Side-chain preferences of a minibinder against DMP19

A tyrosine of the target, lying in one helix with a glutamate and an arginine, formed the landmark of the site examined here. The target was the DNA mimic protein DMP19 C-terminal domain-containing protein from Gammaproteobacteria, and the binder was a helical miniprotein of 69 residues. All structures were computed, and every reported effect reflects a prediction of interface quality rather than a measurement.

Target sequence: MDYDEWALEVGIDATSKAHTTGWESLTEIEKMFCVVNDIEREVYNGGFDQFFYNSSGDFSSCSVEYLVKLGAIETARIVQKAISFFPNSKPESDQEKRWEQLRKIENIASSSWEELDNEFYDLEEDRHLKMWQIHLIS

Starting binder sequence: MSWIRRIEELLDLPPGDDPAAERLEELLREVFRAMRSGVDSREFRRLVRQLFFAVQDFALSVRRERERR

This is the structural model for those sequences.
Amino acid sequence: MDYDEWALEVGIDATSKAHTTGWESLTEIEKMFCVVNDIEREVYNGGFDQFFYNSSGDFSSCSVEYLVKLGAIETARIVQKAISFFPNSKPESDQEKRWEQLRKIENIASSSWEELDNEFYDLEEDRHLKMWQIHLIS
Amino acid sequence: MSWIRRIEELLDLPPGDDPAAERLEELLREVFRAMRSGVDSREFRRLVRQLFFAVQDFALSVRRERERR
């Protein structure tokens, strides 16, 4: 099976489930897949700035944990650095409160996030393959 | 007429306003431009990833439209 095609379908199904029944309805494995999908969608489109600004940031504080569980260690390292600019390394789950955090840290974070965006774009870590490998043993 | 519009007609979908369809069409044009201009591998890989998510978003949009019916 083409695991990139599979990842597209998993992203559709997980996004639909999170939207219609809520984040808490997802299994731990589904949450891992949603974290990867949300991070990639936002960072490839508009970088970490966009990732934290949009609703994708609502569960960003647990992103590193799920990336590590997935085995995406290089991605986890980059995301941890991006998160480290928030107070206590903890983006608020509430979007409006998180926007307040962003206003306070933007001046010190923005150039570092641009560098981290480029590091993310250059990674050869195959996150879809790691998702597929988890799927095979689950 | 764009190919997205033709697909919308064949699937009996509302014409034209869907931001996901517009984004997908835009990205397909960008990929063809990048192939002609010879952009670097980072930029091309980023475009391919953006295309992946544009397809995903369009599929979600079609699913939501069908559920409304």

The starting binder addressed the site mainly through helix 3. Near the beginning of that helix, binder R42, R46, R49 and Q50 gathered around the target's Y44 and Y121. In the middle, F52, F53, V55, Q56 and D57 faced the target's L8, E40, R41 and their neighbours, while L60 and R63 reached the target's I12, D13 and S16. Each mutant was made from, and compared with, the best design so far, called the current lead.

1. The mutant combining R46->H, V55->L and L60->S, all in helix 3, ranked far worse than the starting design. R46 had lain against the target's Y44 and Y121, hydrogen bonding to Y121 and to the backbone of Y44 and N45, while V55 and L60 had covered the target's L8 and I12. Histidine lacks the reach of arginine, and serine offers little nonpolar surface, but the mutant could not be placed reliably and the loss could not be traced to one replacement.

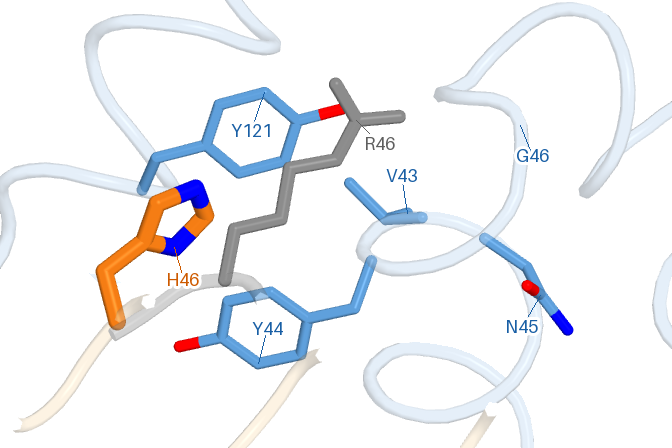
R46->H near the target's Y44, N45 and Y121, with the old side chain in gray, the new one in orange and target residues in blue. In every panel, a dashed line is a polar contact in that particular model; a bond that most other predictions lack is treated as absent in the text.

2. F53->Y, in the middle of helix 3, was predicted to strengthen binding. Phenylalanine had rested on the target's E40 and R41. Tyrosine kept that packing, extended it to N37 and formed hydrogen bonds with the target's E40 and H128. The added hydroxyl probably suited a patch that offered polar partners beside a surface for the ring. This mutant became the current lead.

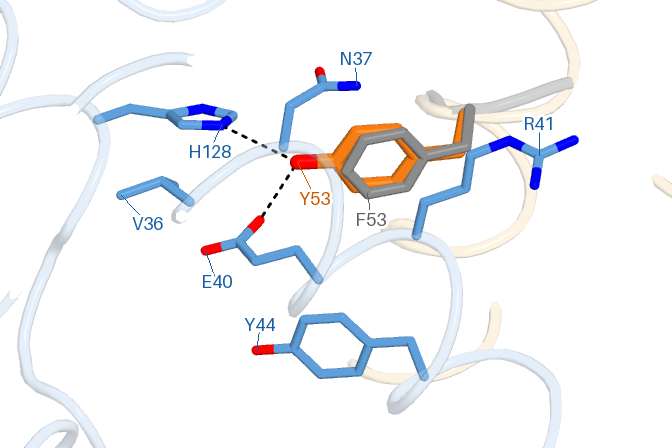
F53->Y among the target's N37, E40, R41 and H128.

3. With F52->K, Y53->T and L60->V, the design was expected to be a much weaker binder, and no dependable complex emerged. Helix 3 lost both the ring that had covered the target's L8 and H128 and the ring that had bonded to E40 and H128. A charged lysine and a short threonine were plausibly poor substitutes, although their effects could not be separated from the shortening of L60 over the target's I12.

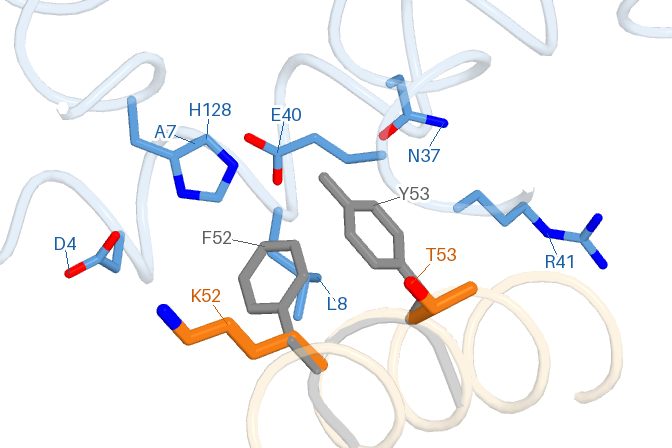
Y53->T and F52->K, laid onto the earlier design's pose, near the target's L8, E40, R41 and H128.

4. Q50->F, Y53->N and R63->L together were predicted to weaken binding greatly. Along helix 3, Q50 had hydrogen bonded to the backbone of the target's Y44, and R63 had paired with the target's D13 and bonded to S16. Neither phenylalanine nor leucine can make such side-chain bonds, and asparagine, though polar, lacks the broad face of Y53. The mutant's position on the target was uncertain, leaving each contribution unresolved.

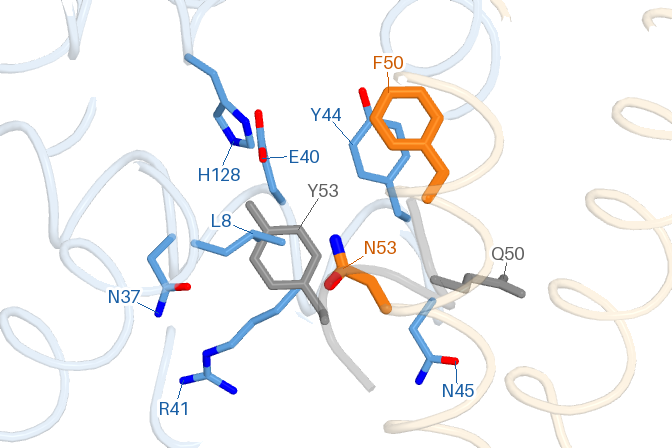
Y53->N and Q50->F with the target's E40, R41, Y44 and N45.

5. The helix 3 replacements R49->Y, Y53->E and R63->M ranked far worse and gave no trustworthy arrangement of the two chains. The lead's salt bridges from R49 to the target's D4 and E40, and from R63 to D13, depended on charges that were now gone. Glutamate at position 53 would also have faced the target's E40. Poorer charge complementarity with this acidic surface was a reasonable inference for the set as a whole.

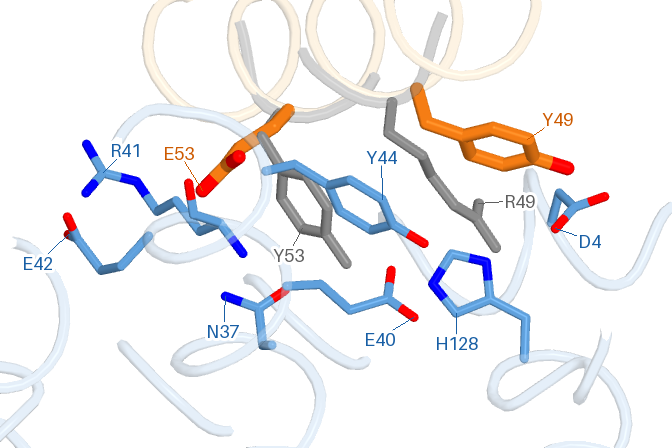
R49->Y and Y53->E, laid onto the earlier design's pose, beside the target's D4, E40, Y44 and H128.

6. The single mutant R23->E, in helix 2, was predicted to bind more weakly. Arginine had hydrogen bonded to the target's N45, whereas glutamate only grazed it, and the distant bond from binder R63 to target S16 also disappeared. The shorter, acidic side chain seemed less able to serve this edge of the site, at least in this lead.

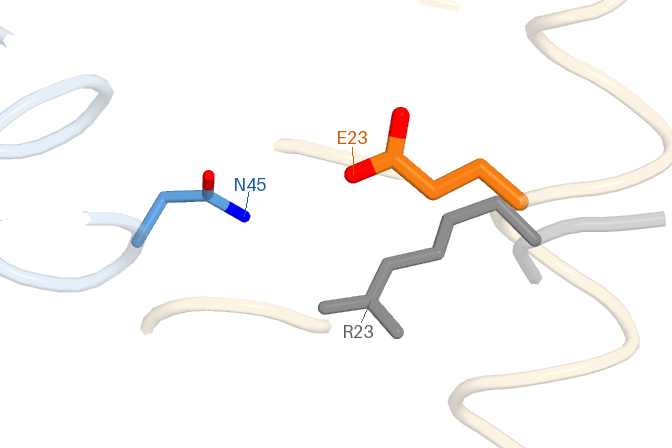
R23->E next to the target's N45.

7. Pairing E25->R in helix 2 with R49->K in helix 3 gave what was expected to be a stronger binder. Lysine preserved the salt bridge to the target's E40 and the packing on Y44, but gave up the links to D4 and H128 and sat near the like-charged target R127. Binder R45 exchanged a salt bridge with target D122 for a hydrogen bond to the Y121 backbone. These contacts did not readily explain the gain. Position 25 made no lasting contact, though its added positive charge may have suited the acidic target. Both replacements were carried forward.

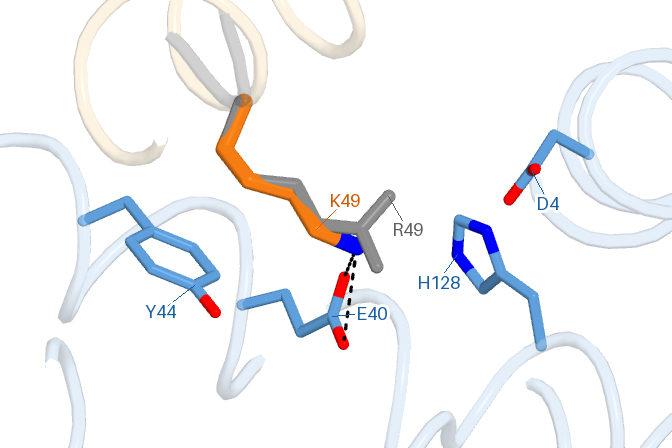
R49->K with the target's D4, E40, Y44 and H128.

8. R42->V, Y53->G and L60->M, spread along helix 3, were predicted to weaken binding sharply. R42 had engaged the target's N118 and Y121 and formed a salt bridge with D122, which valine could not reproduce. Glycine removed the entire side chain at position 53 and tends to destabilize helices, while methionine kept a nonpolar group where leucine had met the target's I12. With no reliable model of the complex, these explanations remained tentative.

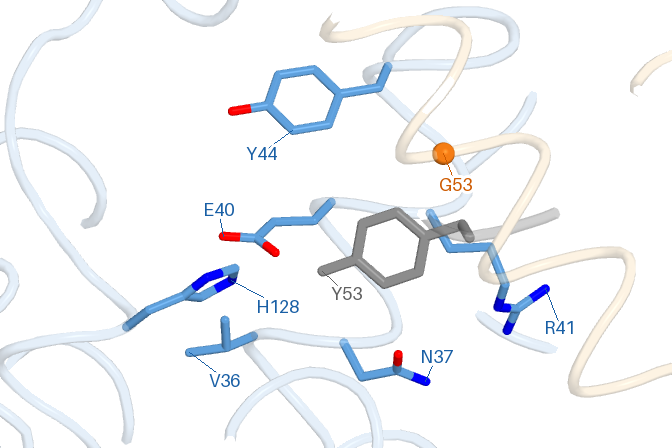
Y53->G near the target's N37, E40, R41 and H128.

9. The double mutant F52->K and D57->S ranked far worse, and its binding mode was undefined. Y53 was intact this time, so that ring alone did not suffice to hold the predicted interface. Lysine replaced the aromatic cover over the target's L8 and H128, and serine removed the charge that had paired helix 3 with the target's R41. Either change, or both, could have been responsible.

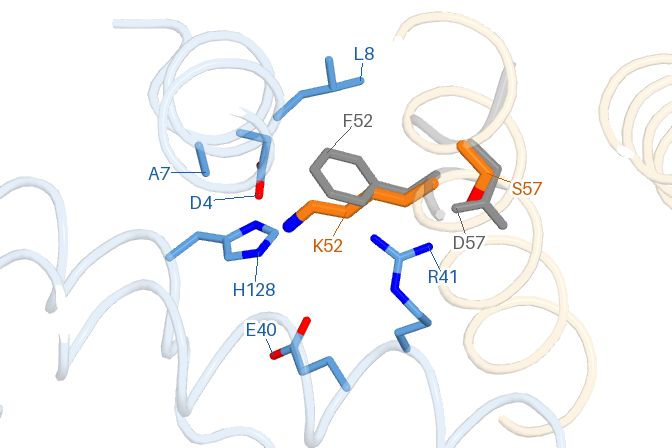
F52->K and D57->S, laid onto the earlier design's pose, near the target's L8, R41 and H128.

10. On its own, M35->P in helix 2 was predicted to weaken binding. Neither side chain had a steady contact with the target. Elsewhere, binder Q50 lost its packing on target Y44, and binder R45 regained its salt bridge with D122. Proline lacks the backbone hydrogen that a helix normally uses, so a small structural shift was possible, but the contacts offered no clear cause.

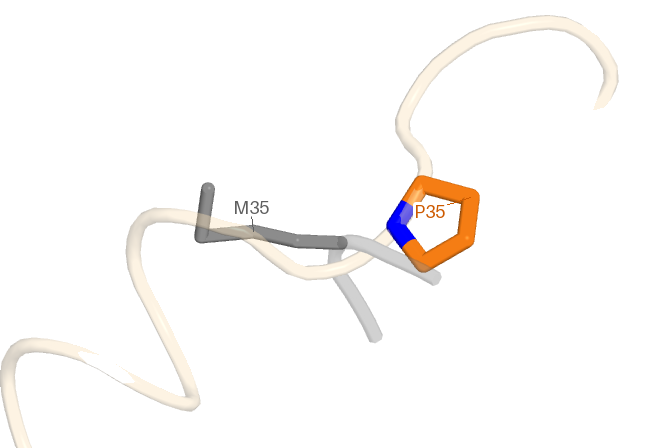
M35->P, with no target residue close enough to be drawn.

11. Combining R42->A, R46->Q and F52->H in helix 3 produced a mutant expected to be a far weaker binder. The arginines had spanned the target's Y44, N118, Y121 and D122, packing with their long stems and bonding through their charged tips. Alanine and glutamine offered less reach and no charge, and histidine put a smaller, more polar ring where F52 had met the target's L8. No credible pose was available to distinguish these losses.

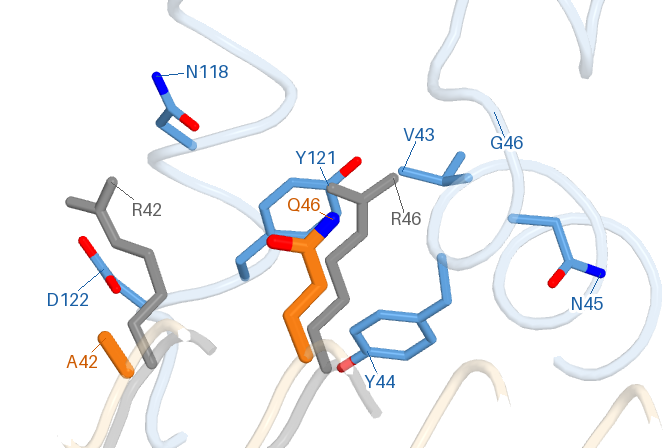
R46->Q and R42->A with the target's Y44, N118, Y121 and D122.

12. A21->L and F32->R in helix 2, together with L60->V in helix 3, were predicted to make the design bind more tightly. Valine still packed on the target's I12, and positions 21 and 32 stayed clear of the interface. Helix 1 gained a hydrogen bond from S2 to target D2 and a salt bridge from R6 to target E5, while binder Q50 lost its packing on N45. A subtle repositioning may have helped, though no single replacement could be credited. The mutant became the current lead, and its result suggested that L60->V had not been the main problem in mutant 3.

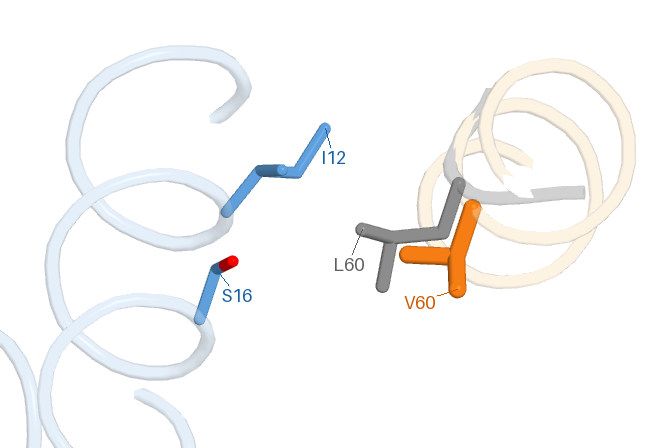
L60->V beside the target's I12 and S16.

13. The helix 3 mutant K49->Q, Q56->R and V60->L ranked far worse and could not be positioned with confidence. Glutamine removed the charge paired with the target's E40. Q56 had fitted against the target's I12 while bonding to N37 and the L8 backbone, a space that arginine may have overfilled. Leucine at position 60 had been accommodated in earlier leads, so suspicion fell mainly on the other two replacements.

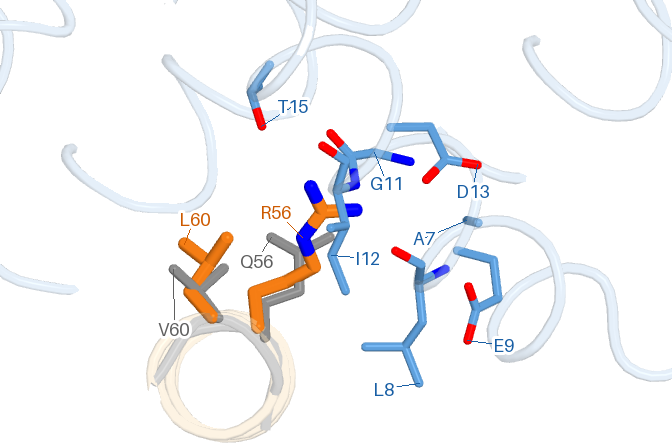
Q56->R and V60->L, laid onto the earlier design's pose, near the target's L8, G11 and I12.

14. Q50->Y, alone in helix 3, was predicted to bind more weakly. Tyrosine packed on the target's N45 but lost glutamine's hydrogen bond to the Y44 backbone. Helix 1 picked up contacts with the target's D4, E5 and E9, while binder R42 and F52 lost packing on D122 and D4, respectively. The rigid ring probably fitted this position less well than a flexible hydrogen bond donor.

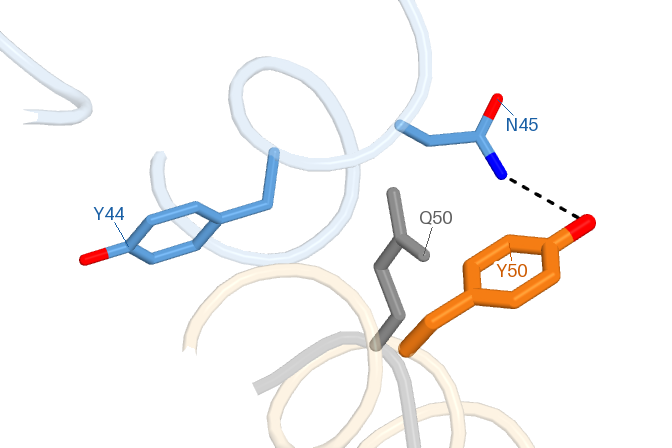
Q50->Y with the target's Y44 and N45.

15. L24->A and E26->R in helix 2, with R64->L in helix 3, were predicted to strengthen binding. Positions 24 and 26 made no steady target contact before or after. Neither had R64, but leucine packed on the target's S16 and H19, lengthening the interface. Binder A59 and Q56 gained packing on the target's I12 and G11, and Y53 bonded to N37, although Q56 lost its bond to the L8 backbone. Closer seating of this end of the helix was a plausible explanation, without leucine's share being isolated. All three replacements entered the current lead.

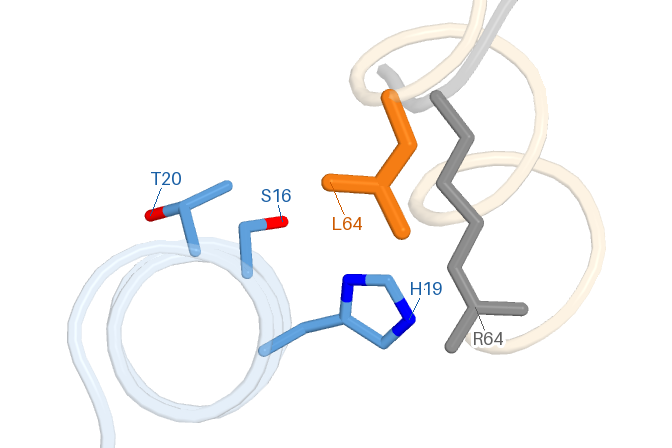
R64->L near the target's S16, H19 and T20, with the old binder laid onto the new pose.

16. D40->P and Q50->R ranked about level with the current lead, which was retained. Position 40 lay in a binder loop without target contact. In helix 3, R50 kept the packing on the target's Y44 and bonded to N45 in place of the Y44 backbone, while binder R46 lost its bond to the N45 backbone. The gains and losses apparently balanced.

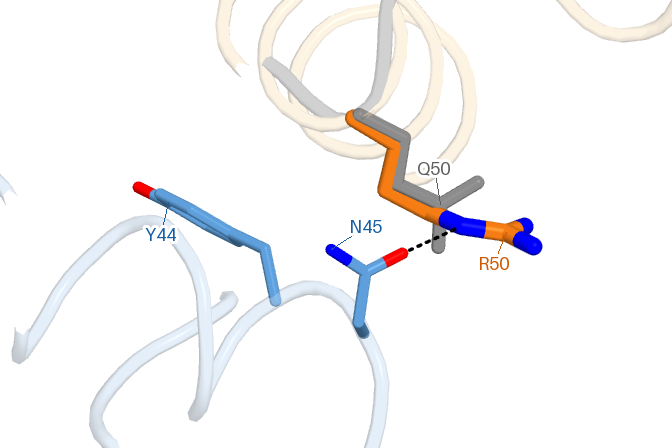
Q50->R beside the target's Y44 and N45.

17. Predicted binding was essentially unchanged by L13->K with Q50->R, and neither was adopted. The loop residue at position 13 stayed away from the target, and R50 again lay on the target's Y44 and bonded to N45. Binder R6 switched from target E5 to E9, while R46 and Q56 lost bonds to the N45 backbone and R41, respectively. These peripheral and polar rearrangements had little net effect.

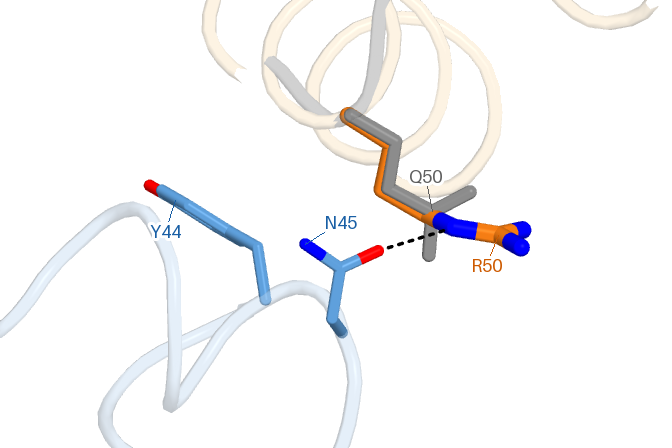
Q50->R with the target's Y44 and N45.

18. The mutant M35->P, S41->P and Q50->R was expected to bind about as well as the current lead, which stayed in place. Neither proline engaged the target, and R50 once more contacted the target's Y44 and N45. Position 41 begins helix 3, where proline is generally easy to accommodate. The earlier penalty for M35->P was not evident, perhaps because the lead or the accompanying replacements differed.

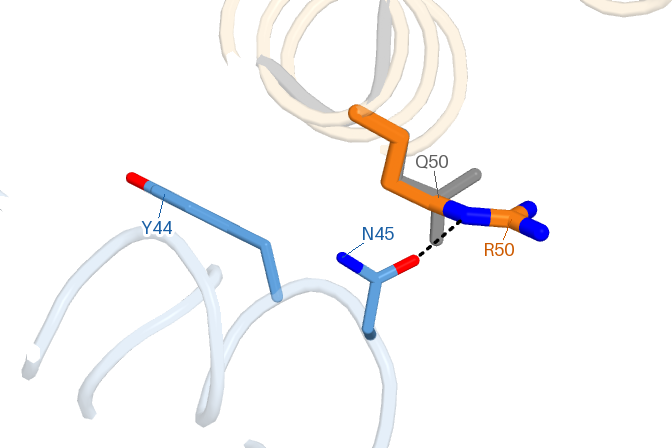
Q50->R near the target's Y44 and N45.

19. R23->E with S41->P left the ranking much the same and was not carried forward. Glutamate in helix 2 lost the hydrogen bond to the target's N45, binder Y53 lost its bond to N37, and P41 made no contact. Set beside mutant 6, this suggested that the value of R23 depended on the rest of the design.

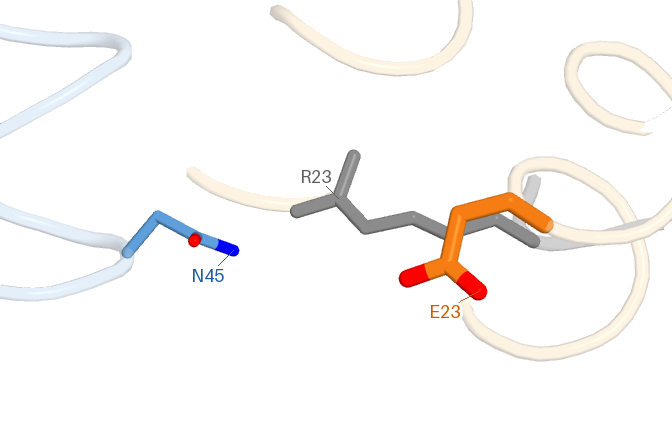
R23->E near the target's N45.

Mutant 15 was the best design overall, ranking far better than the start and giving a confidently predicted interface. It carried A21->L, L24->A, E25->R, E26->R, F32->R, R49->K, F53->Y, L60->V and R64->L.

Final binder sequence: MSWIRRIEELLDLPPGDDPALERARRLLREVRRAMRSGVDSREFRRLVKQLFYAVQDFAVSVRLERERR

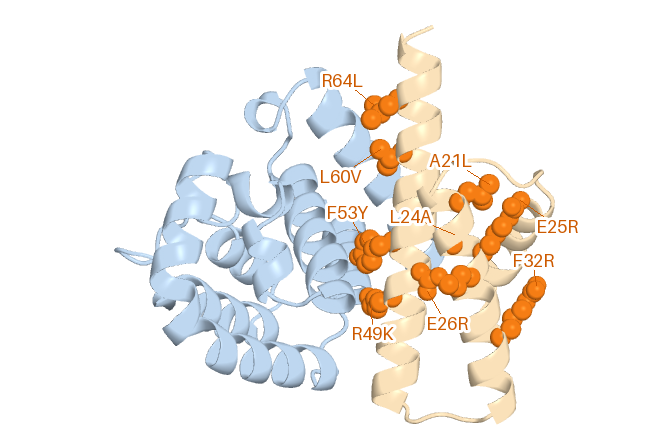
The final complex, with the target in pale blue, the binder in pale orange and side chains that differ from the start as orange spheres.

The predictions favored a binder whose helix 3 matched the changing chemistry of the site. The clearest preference was for tyrosine at position 53, packing on the target's N37, E40 and R41 while bonding to E40 and H128. The best design kept long, basic side chains at 42, 46 and 49 for the target's Y44, Y121, D122 and E40, and complementary charges at 57 and 63 for the target's R41 and D13. Position 50 suited a flexible donor, glutamine or arginine, better than tyrosine. Binder F52, V55, Q56, A59, V60 and L64 covered the target helix from L8 to H19, mostly with nonpolar surface, while S2, W3 and R6 added contacts at its acidic beginning.

The predictions disfavored combinations that stripped the rings from positions 52 and 53, removed the charged partners of the target's ionic residues, or enlarged Q56 to arginine, although these changes were only tested in groups. Glutamate at 23 and proline at 35 were unfavorable alone and at best neutral in combination, so both were better avoided.